# Fitting a nanobody to the strands of a DUF5024 domain

A lysine reaches out from one strand of the DUF5024 domain-containing protein of Xylanibacter caecicola, offering a positive charge beside a stretch of methionines and isoleucines. This surface is our target, and the binder is a nanobody.

Target sequence: MKNRLFVFISLLLCNCAAMTAQNKIDALVETCSSTGNTSFTSVVERDPATRKVKKVVKMLSITNNDVPKFRSAFESESGTGQYIVNSNNDSNSYMLITGDRHKTRIYMLEYRRNRDGSVTIIIK

Starting nanobody: QVQLVESGGGSVQAGGSLRLSCAASGQTSRIGSVGWFRQAPGKEREGVAALVLPDGTTYYADSVKGRFTVSLDNAKNTVYLQMNSLKPEDTALYYCAANNFPFVTVVAEILFDYWGQGTQVTVSA

This is the structural model for those sequences.
């Protein structure tokens, strides 16, 4: 009885931690990057002495048709961190800075009017 | 691994000019952007100018636009900040910084991973 309750609590904590580390922007980038027709780049920087990951940069090219999905995801996450929006007649950029005491996550959506855009995720 | 070394700081009277240099060494082929930042005593560090490699797009803070120019010498792996019409308000410790990805519209400190030690610029009235 105690052993089963302990296992349940451990599994619940693992699931909660995993879910809180991934937001709607992360999920949408993973979905779009797996389609095989997207330009997706992931660059990992490691500490040369310890080999630990210091920084990850993910860059995804998106079509104009995908821009509204990403804009909606950024807006829905805007309350989770520092949110900066710059827009004019021709160009738009959205930046969301989130994370905890251990990792900082920076999300950027950039696009021009009626053109393809990009999404960038920086984890450091 | 990228190392940055600033030089060219000094003292000048208001209205004068200075040119700062940021020499890069190490894995410089991975540099995506170079930025100039400054910190005056008692103030937060602020972005001044940036250069996106390789397309050459430049960005300037409103306070320096028209007076400062950033440029690149590929042969020397050196980025310059030409500062004209200097004002006492430009007095600060100036840093160059670099990252390994391009960016388009935001010059923010958090986007930069490699930093020089800074060079002092002092503008007297």
């Amino acid at each position: 009885m105690k052993n089963r309750l302990f296992v349940f609590i451990s599994l619940l904590l693992c699931n909660c931690a995993a879910m809180t580390a991934q937001n709607k922007i992360d999920a949408l980038v993973e979905t779009c990057s797996s389609t095989g027709n997207t330009s997706f780049t992931s660059v990992v920087e490691r500490d040369p002495a310890t080999r630990k990951v210091k920084k990850v940069v993910k860059m995804l090219s998106i079509t104009n048709n995908d821009v509204p999905k990403f804009r909606s995801a950024f807006e829905s996450e805007s309350g989770t961190g520092q949110y900066i929006v710059n827009s004019n007649n021709d160009s738009n950029s959205y930046m969301l800075i989130t994370g905890d005491r251990h990792k900082t996550r920076i999300y950027m959506l950039e696009y021009r009017r009626n053109r393809d855009g990009s999404v960038t995720i920086i984890i450091k | 691994q990228v190392q940055l070394v600033e030089s060219g700081g000094g003292s000048v009277q208001a209205g004068g000019s200075l040119r700062l240099s940021c020499a890069a060494s190490g894995q410089t082929s991975r540099i995506g952007s170079v930025g100039w930042f400054r910190q005056a005593p008692g103030k937060e560090r602020e972005g001044v100018a940036a250069l996106v490699l390789p397309d050459g797009t430049t960005y300037y803070a409103d306070s320096v636009k028209g007076r400062f120019t950033v440029s690149l010498d590929n042969a020397k792996n050196t980025v310059y900040l030409q500062m004209n019409s200097l004002k006492p308000e430009d007095t600060a410790l100036y840093y160059c910084a670099a990252n390994n990805f391009p960016f388009v519209t935001v010059v923010a400190e958090i986007l930069f991973d490699y930093w020089g030690q800074g060079t002092q610029v002092t503008v007297s009235a």

Every structure and binding effect here is a computed estimate that experiments have yet to confirm. Residues are numbered sequentially along each chain, with no antibody numbering scheme.

The lysine is the target's K55, and the starting nanobody approaches it with the CDR3 loop. Mutations are always in the binder, and each variant is built on the running best and compared with it.

## CDR3 and the charged residues

Q: What happens with F112→W and D113→Y in CDR3?

A: The variant is expected to be a weaker binder. In the starting design, D113 forms salt bridges with the target's K55 and K124, while F112 only grazes K124. The variant has no reliable pose, so its contacts are unknown, but tyrosine cannot supply the aspartate's negative charge.

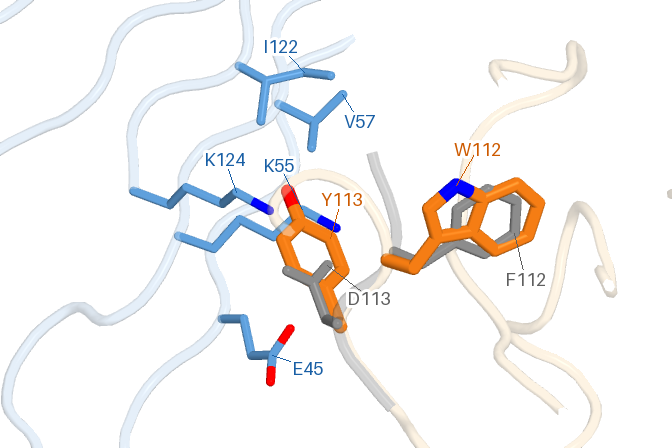
D113→Y and F112→W laid onto the earlier pose near target K55 and K124, with old side chains gray, new ones orange and target residues blue. Each close-up shows one of several predicted models, with close polar atoms joined by dashes; the text counts only contacts that most of the models share.

Q: How do N100→R and V104→L, also in CDR3, fare?

A: They are predicted to be harmless but no improvement, so the starting design stays. Position 100 trades a hydrogen bond to target K55 for a salt bridge with target E45. L104 keeps the backbone hydrogen bond to target E110 and adds packing against it. Nearby packing rearranges and binder D113 loses its bridge to target K124, so gains and losses may cancel.

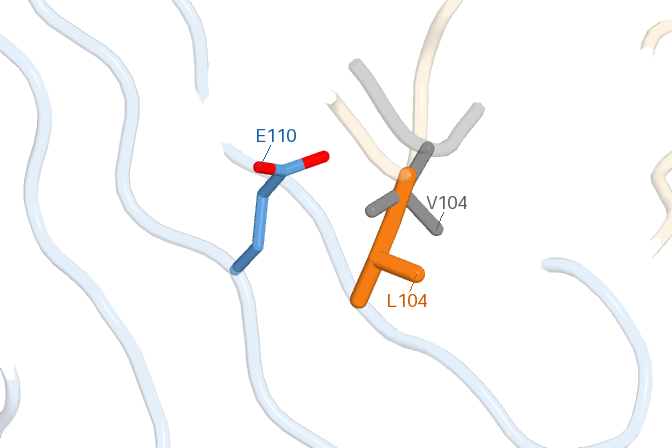
V104→L beside target E110.

## CDR3 along the hydrophobic strands

Q: What about I110→S with D113→G?

A: The predicted effect is negative. Binder I110 rests against target I106, and its backbone hydrogen-bonds to target K124. The model cannot place the variant with confidence. Serine offers little nonpolar surface and glycine removes the charge at 113, so either could be responsible.

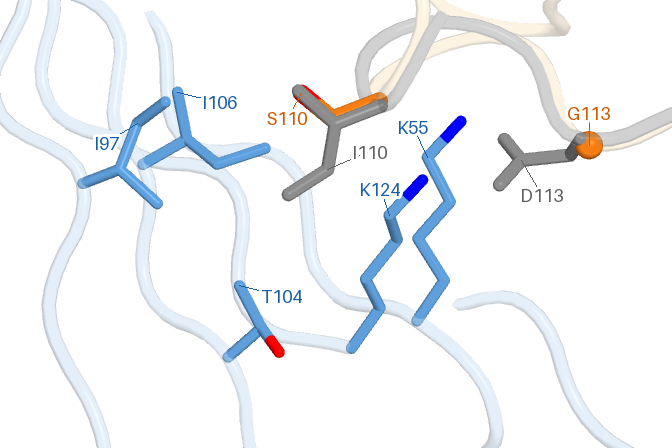
I110→S and D113→G laid onto the earlier pose, with target K55, I106 and K124.

Q: What do I110→H and L111→Q do?

A: This variant is less likely to bind, by the model. The original pair covers target I106, with L111 also reaching target M108. No dependable pose emerges, plausibly because polar side chains are poor partners for this greasy patch.

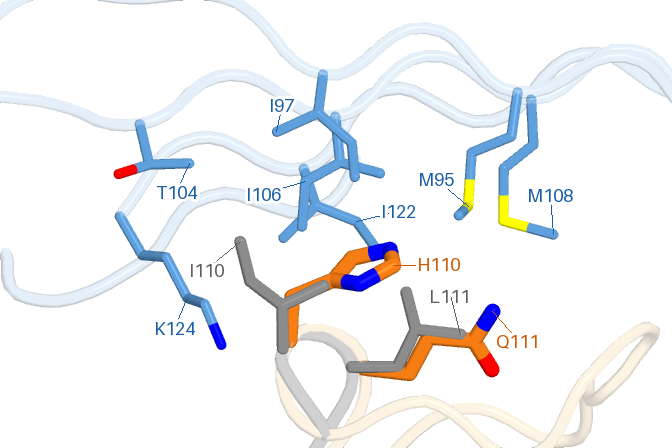
I110→H and L111→Q laid onto the earlier pose, with target I106, M108 and K124.

Q: Next come F101→L, L111→Y and D113→L. What is the result?

A: Together they are predicted to be harmful, and the pose is uncertain. They shrink the side chain that lay on target I122, put a bulky ring where leucine met target I106 and M108, and remove the acid at 113. Their effects cannot be separated.

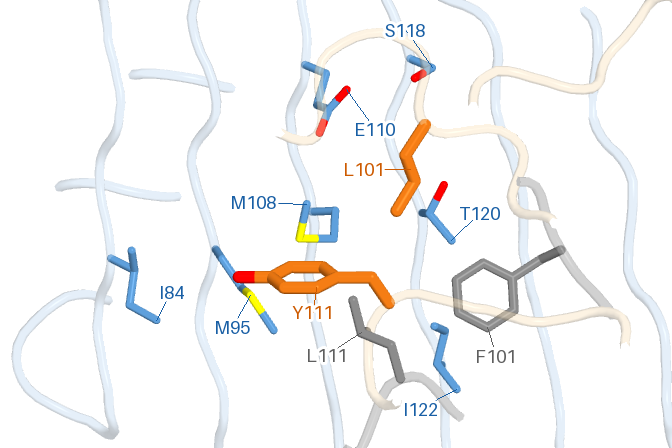
L111→Y and F101→L, with target M95, M108 and I122.

Q: How does the design respond to V106→I and I110→N?

A: We should expect a weaker binder. Binder V106 sits against target M95, and isoleucine is a modest enlargement. Asparagine is a sharper change, making polar the side chain that faced target I106. That makes it the likelier culprit, though there is no trustworthy pose to check.

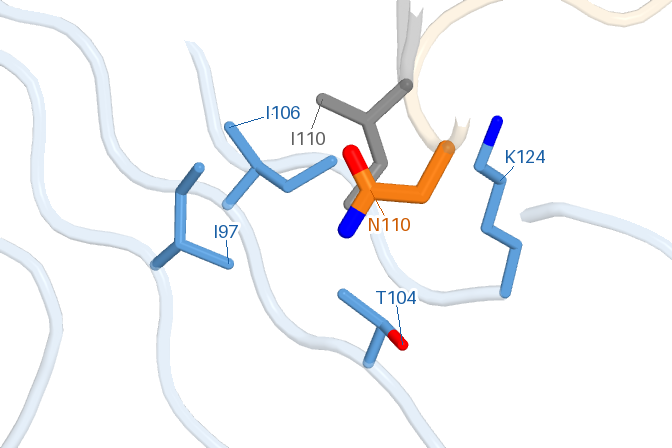
I110→N among target I97, T104, I106 and K124.

Q: And N100→L, I110→L and Y114→D?

A: The model makes binding less likely and settles on no clear pose. L100 cannot make asparagine's side-chain hydrogen bond to target K55, and D114 brings an acid where tyrosine brushed the acidic target E45. Leucine keeps position 110 hydrophobic, but the other mutations obscure whether it fits.

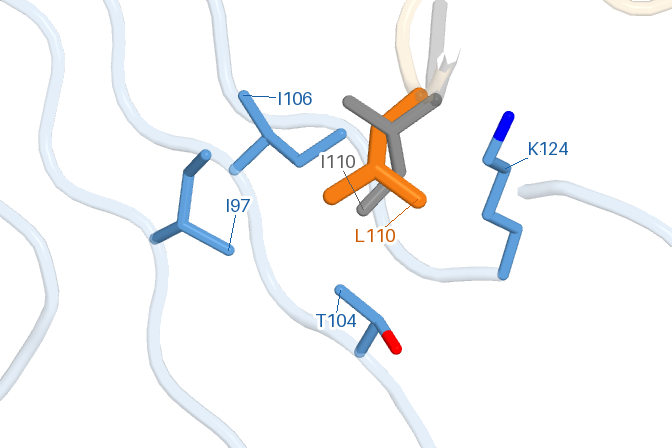
I110→L near target I97, I106 and K124.

Q: What follows from F112→I and D113→S?

A: The predicted effect is negative, so the starting design remains the running best. With no convincing pose, we can only infer that losing the salt bridges to target K55 and K124 matters more than changing the lightly engaged F112.

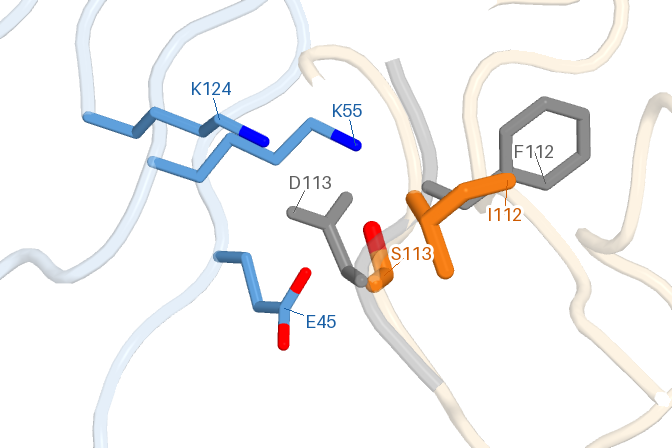
D113→S and F112→I laid onto the earlier pose, with target E45, K55 and K124.

## The CDR3 loop and its neighbors

Q: What comes of T57→S in CDR2 and V104→F in CDR3?

A: The variant is expected to be a stronger binder and becomes the running best. Position 57 has no steady target contact before or after. F104 only skims target E110, where valine made a backbone hydrogen bond. The pose shifts: binder F101 moves from target I122 to V43, and binder N100 lets go of target K55. These contacts do not readily explain the gain.

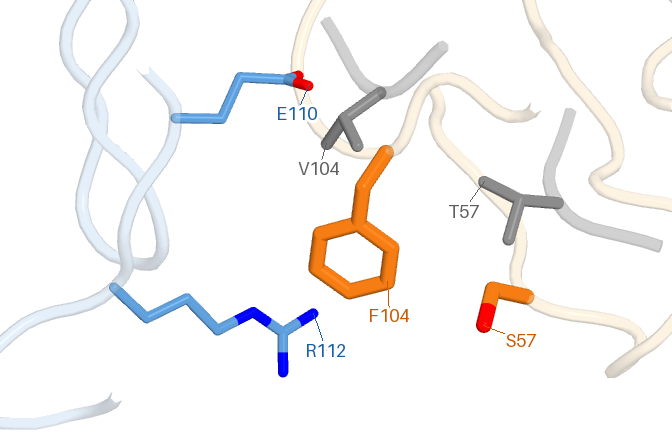
V104→F and T57→S, with target E110 and R112.

Q: What if R30→S in CDR1 joins N99→D and A108→V in CDR3?

A: The combination is predicted to be helpful, and all three carry forward. N99 had no lasting target contact, whereas D99 forms a salt bridge with target K55. Binder position 108 still leans on target M95, now with a larger side chain, and position 30 stays out of steady contact. The new charge pair is a plausible cause, though it is not tested alone.

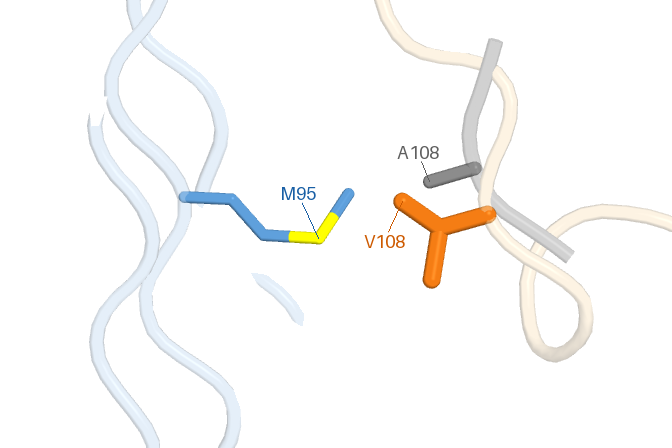
A108→V beside target M95.

Q: Where do D99→T, V106→L and L111→Y take the design?

A: It becomes far less likely to bind, by the model, and loses its well-defined pose. Threonine cannot keep the salt bridge to target K55. Binder V106 and L111 both lay against target M95, with L111 also on M108, so larger replacements may crowd that patch.

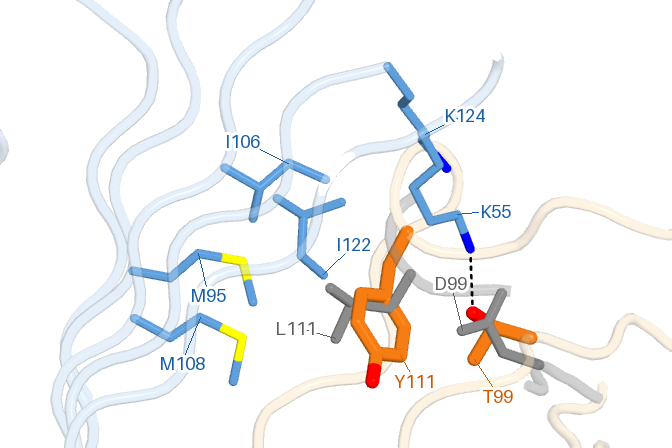
L111→Y and D99→T, with target K55, M95 and M108.

Q: What is the effect of F103→Y and T105→G in CDR3?

A: The predicted effect is strongly positive, giving a new running best. Y103 keeps the ring's packing on target M108 and I122, extends it to T120, and gains a hydrogen bond to target K55. G105 gives up threonine's hydrogen bonds to target E110 and just brushes that residue and S93.

Elsewhere, binder Y59, P102 and V106 settle onto target E110, M59 and I84 respectively, while binder I110 leaves target I97. The added hydroxyl may anchor the loop while glycine lets it adjust, but the pair shares the credit.

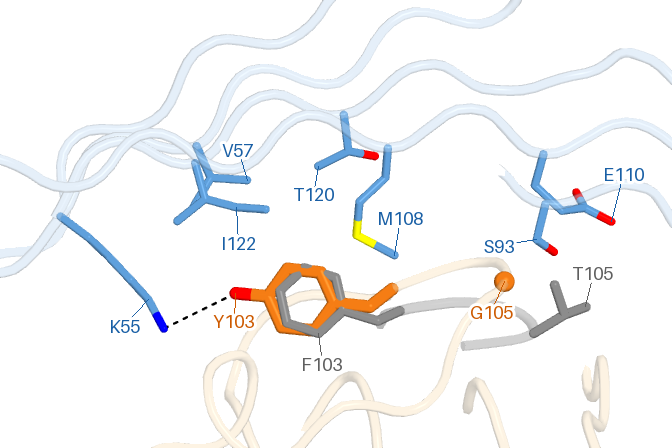
F103→Y and T105→G, with target K55, M108, E110, T120 and I122.

Q: How about Y103→V, F104→E and L111→F?

A: This is expected to be a much weaker binder, with no credible pose. Valine lacks both the ring that covered target M108, T120 and I122 and the hydroxyl that could reach K55. E104 puts an acid where phenylalanine now packs against the acidic target E110. F111 may also be too bulky for leucine's place on target M95, I106 and M108.

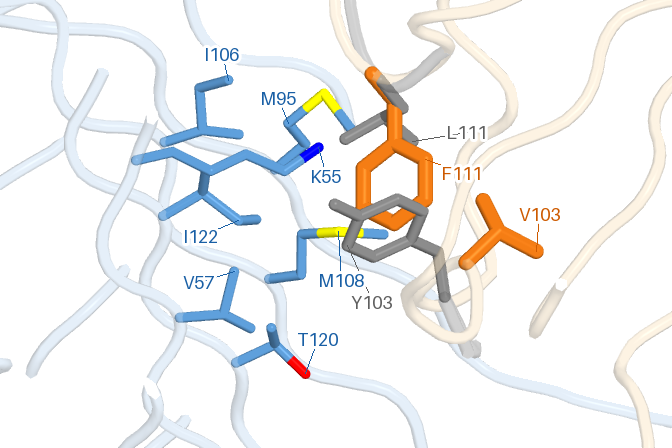
L111→F and Y103→V laid onto the earlier pose, with target K55, M95, I106, M108 and I122.

## CDR2 and the edge of the site

Q: What do D55→S and S57→L in CDR2 change?

A: They are predicted to be harmful. Binder D55 forms a salt bridge with R115 in a target loop, while S55 makes no steady contact. Position 57 merely swaps a glancing touch of target R115 for one of R112. The lost charge pair is the simplest explanation.

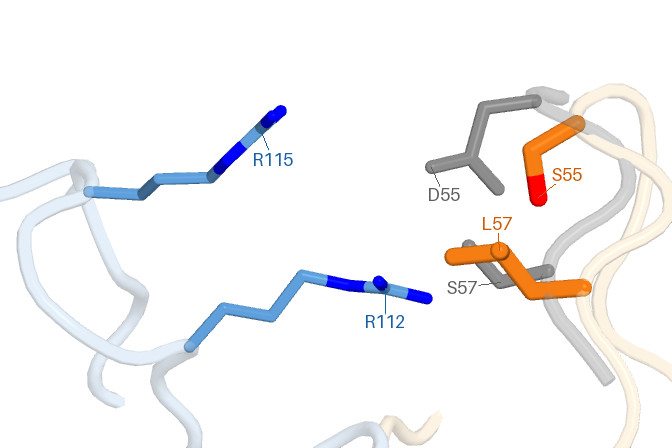
S57→L and D55→S near target R112 and R115.

Q: How does T58→S in CDR2 fare with F104→S and Y114→K in CDR3?

A: The predicted effect is strongly negative. S104 hydrogen-bonds to target E110 where phenylalanine packed against it, and positions 58 and 114 lose faint contacts with target R112 and K54. Binder Y59, P102 and Y103 also lose their packing on target E110, M59 and M108 respectively. The ring at 104 may have supported its neighbors in a way that a hydrogen bond cannot.

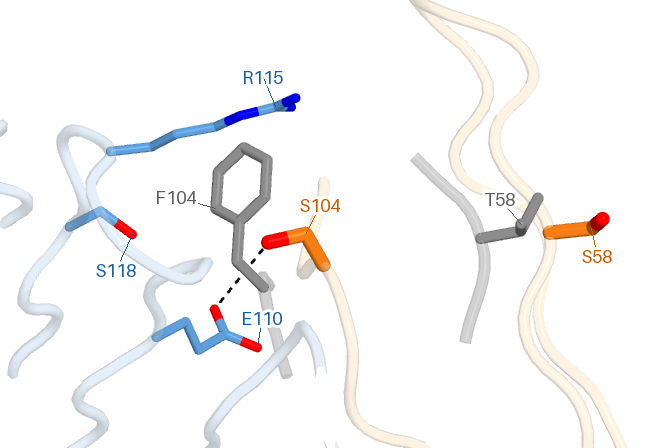
F104→S and T58→S, with target E110, R115 and S118.

## The whole interface

The best design overall carries R30→S, T57→S, N99→D, F103→Y, V104→F, T105→G and A108→V. It has a confidently modelled interface and is expected to be a much stronger binder than the start.

Final nanobody: QVQLVESGGGSVQAGGSLRLSCAASGQTSSIGSVGWFRQAPGKEREGVAALVLPDGSTYYADSVKGRFTVSLDNAKNTVYLQMNSLKPEDTALYYCAADNFPYFGVVVEILFDYWGQGTQVTVSA

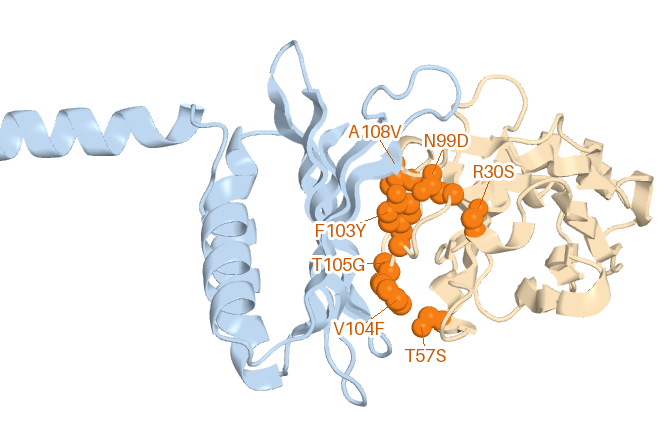
The final complex, with the target pale blue, the binder pale orange and the side chains that differ from the start as orange spheres.

So what does this target want? The predictions favor acids facing its basic residues: binder D99 at target K55, D113 at target K54, K55 and K124 (despite the nearby E45), and D55 at target R115.

They also favor aromatic rings along CDR3. Binder F101 spreads over target V43, E45, K55, V57 and M59. Y103 covers target M108, T120 and I122 while hydrogen-bonding to K55, and F104 lies against target E110, with glycine following at 105. Aliphatic side chains at binder positions 106, 108, 110 and 111 suit the patch around target I84, M95, I106 and M108.

The predictions argue against removing those acids, making positions 104, 110 or 111 polar, putting a ring at 111, or shrinking 103. Every variant changed several residues at once, so these preferences are inferred from combinations.